Shaping a minibinder against an AsnC/Lrp ligand-binding domain

A site built from β-strands, adjoining loops and a helix poses a mixed chemical problem: nonpolar side chains lie among charges and backbone groups, and any polar group that loses its water needs a new partner. The target here was an AsnC/Lrp ligand-binding domain-containing transcription regulator from the TACK group, and the binder was an 81-residue miniprotein.

Target sequence: MESYLLLECSSGSVWKVANTIIEIEGVKMAHVVTGNYDVIAFAEFSNIDELTSIIQKVQSLKGVQKTQTAVAMPKQNL

Starting binder: GKDTILEAIRLEENGFEAPILFMKDEDKGTYLAYVLYQPKPGEKYKAGSDEPVIVTAKTEAELEAKAKEVFEKAKAEWLAQ

A model of the two together, with the target as the first chain:
């Protein structure tokens, strides 16, 4: 199972946050983005407890102000 | 602005993977997508080194078409490496 993590970060912290969360077990991608969010990450997990653990680690990072999660669905066509 | 998640997917084709997040900007009444993709064959994804392509559109159909174009371009670049 995979999920997006959408982060709002304090000014000046976005790159440090992205570089830290990519090292969390299960996190496959972390990108600094423009728009209404500052960092978007994509993570793998086997059960809800693993997802919760990843979210808690992300939320505990200095500079992370808000988090939103969205579980991704595998798709072969748009 | 307030964004609503429309669809959260992982689009896969022949070993190429692009996670795509489709959203609506409720304040503007427009649509946006973040296309996350693997930067090089076999290379680990890196934080901040390959920004996702952000596409915007006035309709969902236009957004899906733009996201597909980005996906196909990214896949072609990925295969050419």
């Amino acid at each position: 199972m995979e999920s997006y993590l959408l982060l709002e970060c304090s000014s000046g912290s976005v790159w440090k946050v992205a570089n830290t969360i990519i090292e969390i077990e299960g996190v496959k991608m972390a990108h600094v983005v423009t728009g209404n969010y500052d960092v978007i990450a994509f993570a793998e997990f086997s059960n809800i407890d693993e997802l919760t653990s990843i979210i808690q680690k992300v939320q505990s990072l200095k500079g992370v102000q808000k988090t939103q999660t969205a579980v991704a669905m595998p798709k072969q066509n748009l | 602005g307030k964004d609503t998640i429309l669809e959260a997917i992982r689009l896969e084709e022949n070993g190429f993977e692009a996670p795509i997040l489709f959203m609506k900007d409720e304040d503007k009444g427009t649509y946006l997508a973040y296309v996350l993709y693997q930067p090089k064959p076999g290379e680990k994804y890196k934080a901040g080194s390959d920004e996702p392509v952000i596409v915007t559109a006035k309709t969902e159909a236009e957004l899906e078409a733009k996201a597909k174009e980005v996906f196909e371009k990214a896949k072609a670049e990925w295969l050419a490496q």

All structures and effects on binding were computed, not measured. Each candidate was compared with the parent sequence, meaning the best design up to that point. Residues belong to the binder unless assigned to the target.

1. The predicted consequence of R10→M was weakened binding. In the first strand, R10 formed a salt bridge with target E2 and lay against target F42. Methionine kept the latter contact and the backbone hydrogen bonds to target M73 and K75, so the missing charge pair was the likely cost.

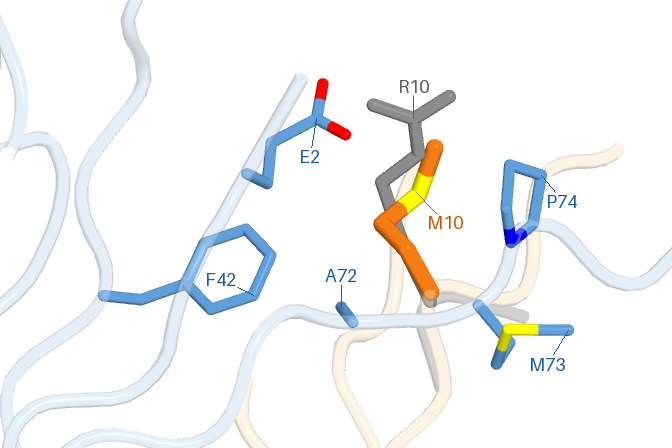
R10→M near target E2, F42 and M73, with the old side chain gray, the new one orange and target residues blue. Each close-up shows one of several predicted models, with close polar atoms joined by dashes; a bond that most other predictions lack is treated as absent in the text.

2. The E51→F variant brought no predicted gain and no loss. Loop residue E51 only grazed target H31 and V32, and phenylalanine added just a glancing contact with target W15. The ring apparently buried too little surface to matter.

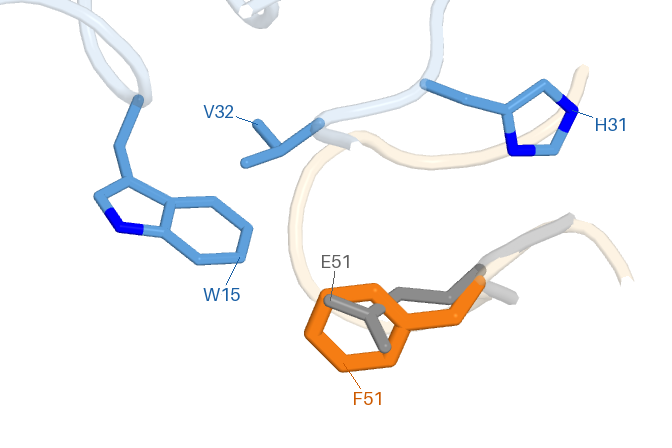
E51→F beside target W15, H31 and V32.

3. Carrying I5→V/A8→M/L11→F, the binder was predicted to be far weaker than the parent sequence. Along the first strand, I5 had rested on target L6, A8 on target Y4, and L11 on target Q76, N77 and L78. The variant could not be placed reliably on the target, so neither the cause nor the responsible mutation could be identified.

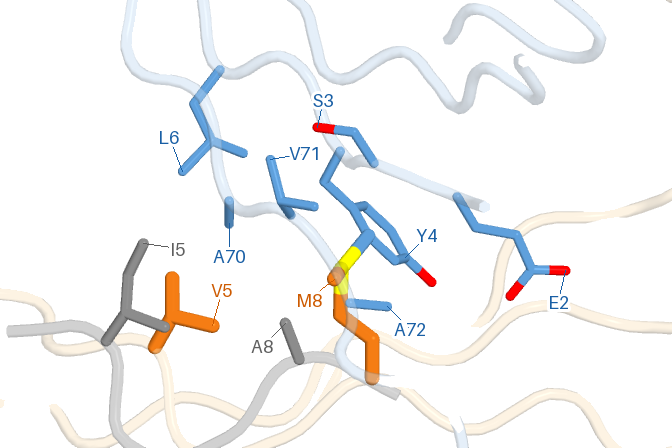
A8→M and I5→V among target Y4, L6, A70 and their neighbours.

4. A47→L, compared with the parent sequence, was predicted to reduce affinity. The small loop alanine had fitted against target A18, N19 and A30. Leucine left that spot and merely brushed target H31 and V33, while contacts elsewhere rearranged. It was probably too bulky for the original fit.

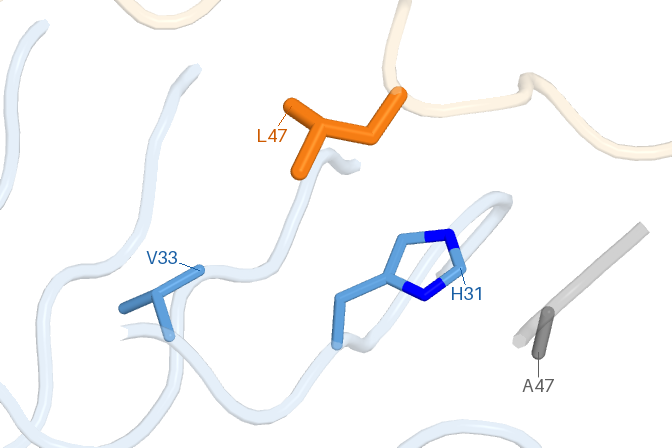
A47→L near target H31 and V33, with the old binder superimposed on the new pose.

5. In the model, the L11→A/S49→M/K68→R variant performed on par with the parent sequence. First-strand A11 gave up target Q76 and N77 but kept target L78, and loop position 49 had no stable contact in either form. In the helix, R68 traded packing against target L78 for a hydrogen bond to its backbone. I20 and F71 also reached that leucine, perhaps offsetting the losses.

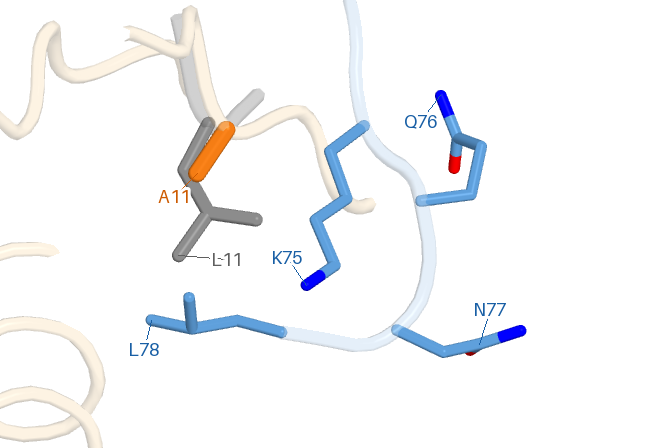
L11→A alongside target K75, Q76, N77 and L78.

6. The computed consequence of A47→P was strengthened binding. Proline kept the loop against target A18 and N19, let go of target A30, and added W15 and I22 on the target helix. Its compact ring plausibly supplied nonpolar surface where leucine had not fitted, and may have stiffened the loop. P47 was carried forward.

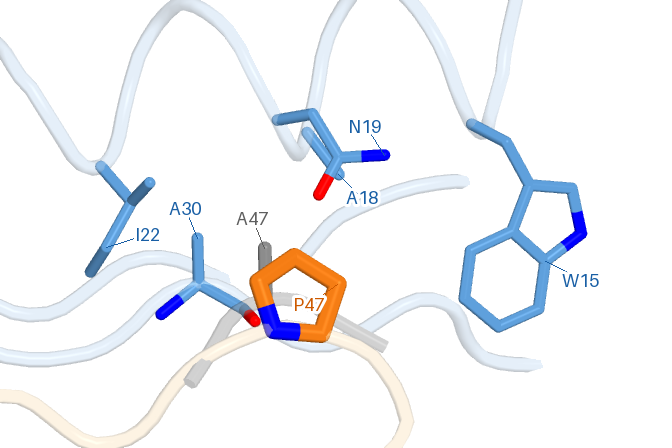
A47→P with target W15, A18, N19, I22 and A30.

7. The D50→N variant was a keeper, predicted to bind better, and became the parent sequence. This loop position lost its backbone hydrogen bond to target H31, so local contacts did not explain the gain. Removing the charge may have let the loop resettle: K44 now reached target K28 and the backbone of target I24. Elsewhere, E17 no longer sat close to the like charge of target E2.

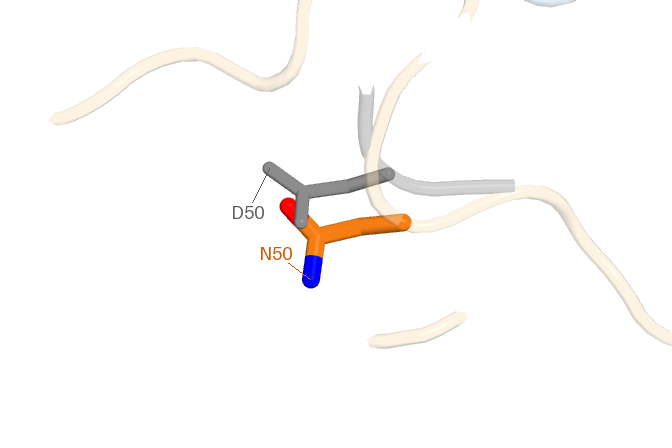
D50→N, with no target residue near enough to be drawn.

8. Carrying K46→M, the binder was expected to be weaker than the parent sequence. The loop lysine had only skimmed target I22 and A30, and methionine made no lasting contact. The effect was probably indirect, since L36, Q38 and P39 lost their contacts with target F42, E2 and K28, respectively.

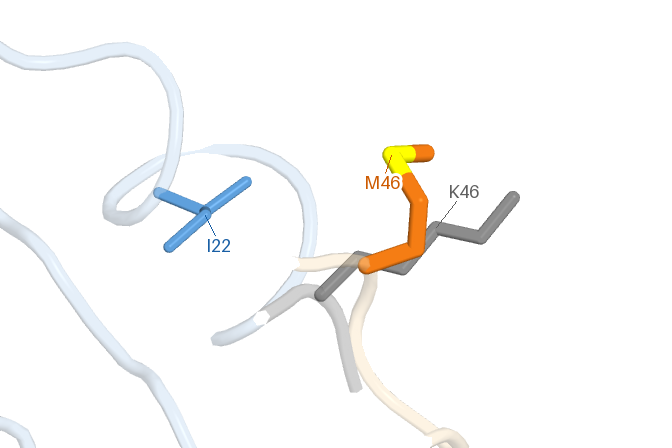
K46→M near target I22.

9. E12→K/Q38→N/P41→K was predicted to enhance affinity relative to the parent sequence. First-strand K12 kept the backbone pairing with target K75 but lost a hydrogen bond to target Q76. In the loop, N38 gave up a hydrogen bond to target E2, and position 41 still had no steady partner. Elsewhere, R10 gained packing against target F42 and L11 against target K75, while other contacts lapsed. No single mutation or contact could be credited, and all three mutations were carried forward.

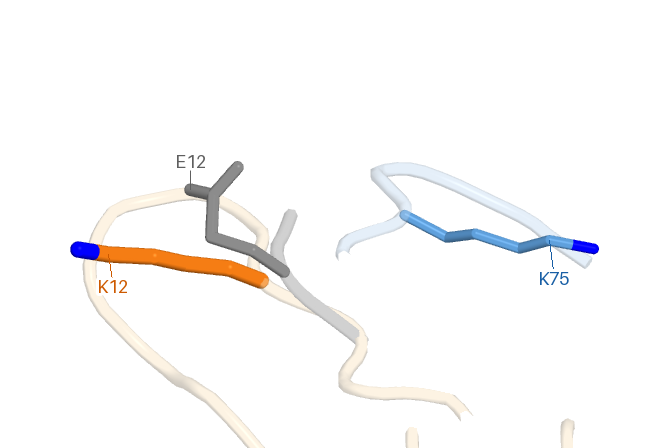
E12→K beside target K75, with the old binder superimposed on the new pose.

10. The Y37→H variant performed worse than the parent sequence in the prediction. The backbone of this binder loop residue had hydrogen-bonded to target H31, whereas histidine only grazed target M29. Backbone bonds from K12 to target K75 and from L21 to target Y4 also disappeared, suggesting that tyrosine helped hold the binder's main chain in position.

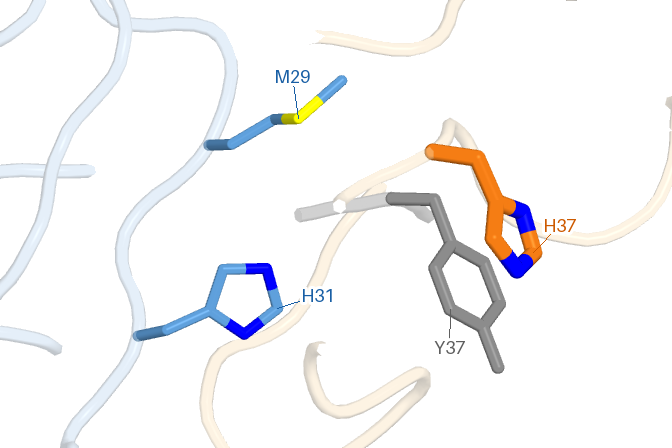
Binder mutation Y37→H near target M29 and H31.

11. The modelled consequence of K2→I was preserved binding. Both side chains made only slight contact with target N36, so this position near the binder's N-terminus seemed too peripheral for the exchange of a charge for a hydrophobe to register.

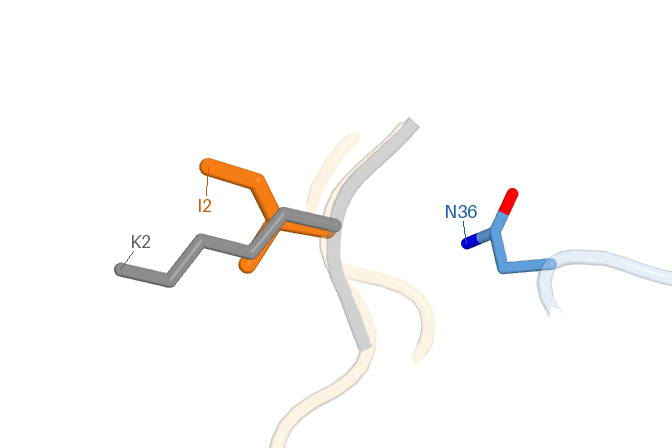
K2→I beside target N36.

12. The K12→S/L21→W/Y45→L variant was dropped, with far worse predicted binding. S12 kept the backbone bond to target K75, and second-strand W21 reached target A70 but lost its backbone bond to target Y4. In the loop, L45 still met target M29 and H31 but surrendered the hydrogen bond to the latter and the packing against target I22 and A30. Either the lost tyrosine or crowding by tryptophan could have contributed.

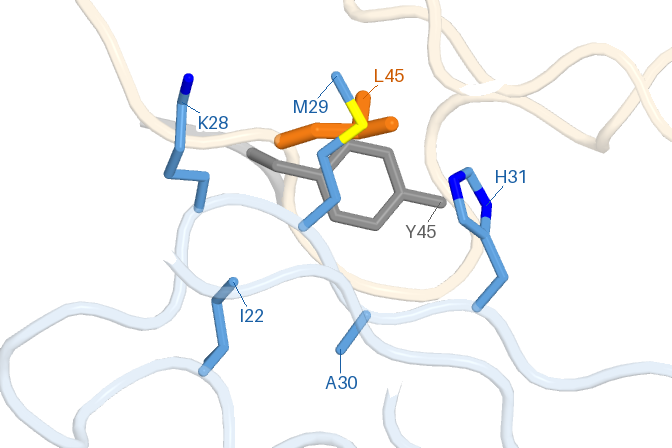
Y45→L among target I22, M29, A30 and H31.

13. Carrying E7→V/E13→R/Y34→K, the binder was computed to be far weaker than the parent sequence. In the first strand, V7 lost the salt bridge to target K75, while R13 gained a hydrogen bond to the backbone of target Q76. Third-strand K34 still bonded to the backbone of target T34 but no longer covered target V33 and I40. R10 also lost its backbone pairing with target M73 and K75, so several losses may have added up.

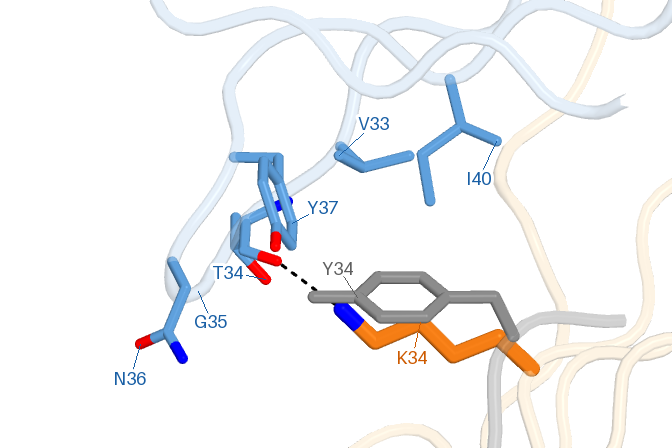
Y34→K near target V33, T34 and I40.

14. E17→T, compared with the parent sequence, was predicted to preserve affinity. Second-strand E17 had formed a salt bridge with target K28 while lying close to the negative target E2. Threonine, which just brushed target M29, removed an attraction and a repulsion that may have roughly cancelled.

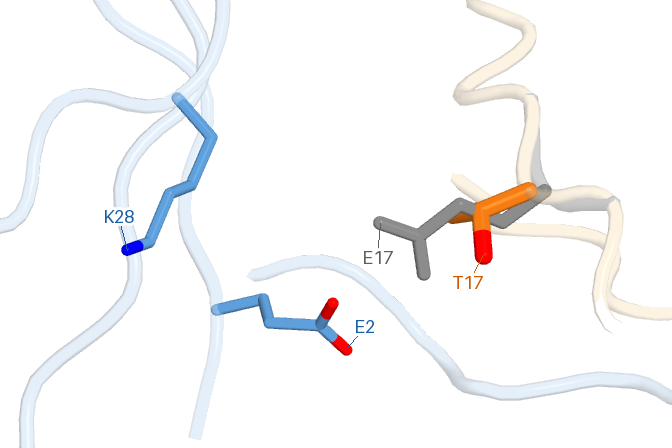
E17→T with target E2 and K28.

15. Against the target, the N38→T variant was modelled as performing worse than the parent sequence. Both loop residues touched target M29 only lightly, but L36 lost target I40, and K44 lost target I22 and its salt bridge to target E23. The β-branched threonine may have altered the path of the loop.

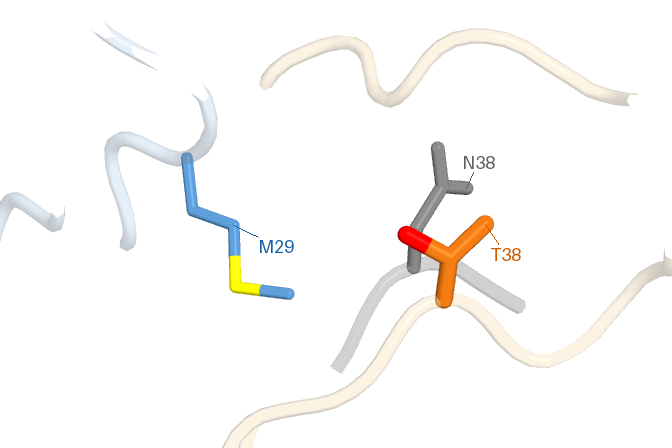
N38→T beside target M29.

16. The predicted consequence of L21→A was weakened binding. Alanine retained both the packing and the backbone hydrogen bond to target Y4 but fell short of target L6. With no other contact changed, the result pointed to the value of leucine's nonpolar reach across the target strand.

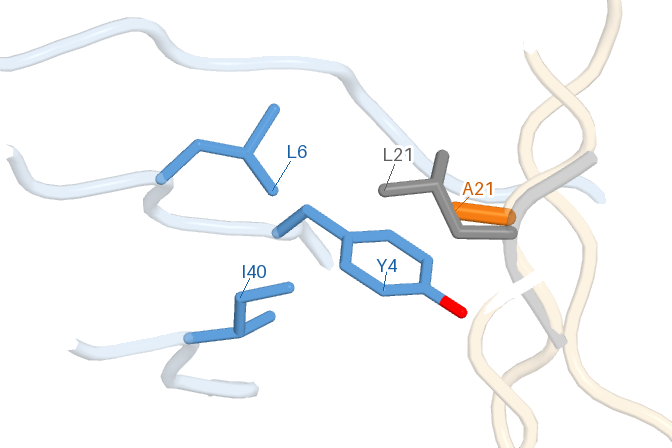
L21→A facing target Y4, L6 and I40.

17. The I5→L/I20→F/Y34→H variant was dropped, being predicted to bind far worse. Position 5 remained marginal, near target Q68 and A70, and second-strand F20 kept the backbone bond to target Y4. H34 still covered target V33 and I40 but lost the hydrogen bond to the backbone of target T34. That loss was a plausible cause, though strain from the other two mutations could not be excluded.

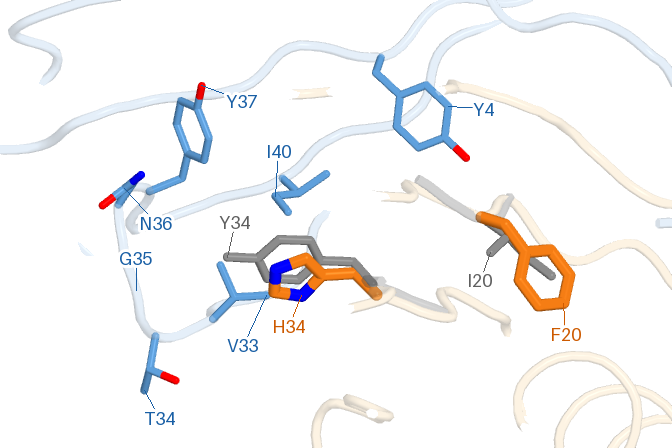
Y34→H and I20→F near target Y4, V33, T34 and I40.

18. Carrying E13→W, the binder was expected to be weaker than the parent sequence. First-strand E13 had lightly touched target Q76 and N77, and tryptophan found no stable partner. K44 also slipped off target I22, but these small changes did not clearly explain the result.

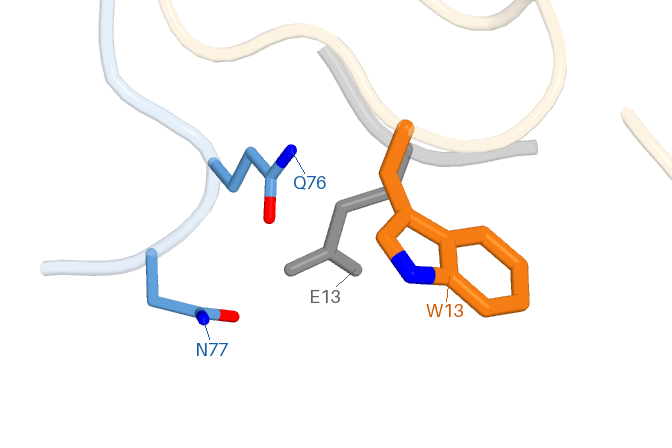
E13→W beside target Q76 and N77.

19. E7→Y was predicted to reduce affinity greatly relative to the parent sequence. Tyrosine lay against target K75 but could not replace the salt bridge. The backbone bonds from A8 to target M73 and from I9 to target Y4 were lost as well, despite new contacts farther along. The charge pair probably helped keep the first strand aligned.

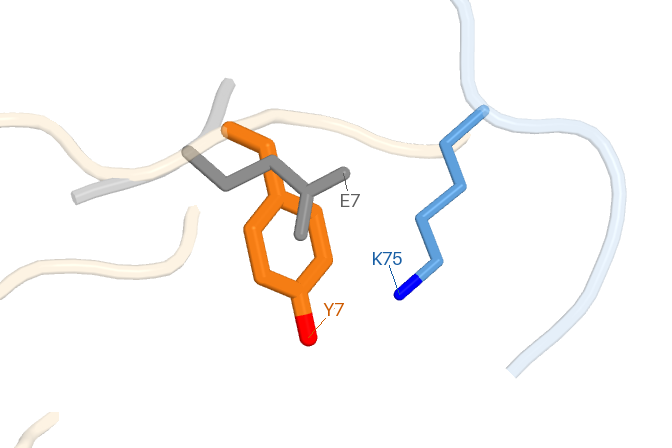
E7→Y next to target K75.

The best design overall was candidate 9, which carried E12→K/Q38→N/P41→K/A47→P/D50→N relative to the start. It was predicted to bind far better than the starting binder, with a confidently modelled interface.

Final binder: GKDTILEAIRLKENGFEAPILFMKDEDKGTYLAYVLYNPKKGEKYKPGSNEPVIVTAKTEAELEAKAKEVFEKAKAEWLAQ

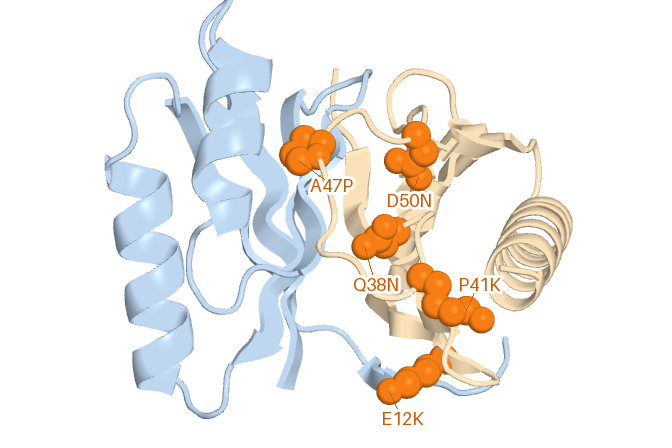
The final complex, with the target pale blue, the binder pale orange and side chains that differ from the start as orange spheres.

The predictions favored a first strand paired through its backbone with target M73 and K75 and supported by complementary charges: an acid at position 7 for target K75, and arginine at 10 for target E2. On the target's strands, they favored a leucine-sized hydrophobe at 21, spanning target Y4 and L6. Tyrosines that both packed and hydrogen-bonded appeared useful at 34 (target V33, T34 and I40) and 45 (around target H31), although these were changed only alongside other mutations.

In the binder's long loop, the predictions preferred a compact proline at 47 against the target helix, along with Y37, N38, K46 and N50, whose side chains probably acted through loop shape. Positions 2, 17 and 51 tolerated the substitutions tried. The models argued against removing the charges at 7 and 10, shrinking 21, placing leucine at 47 or tryptophan at 13, and assuming that a residue with little target contact was free to change.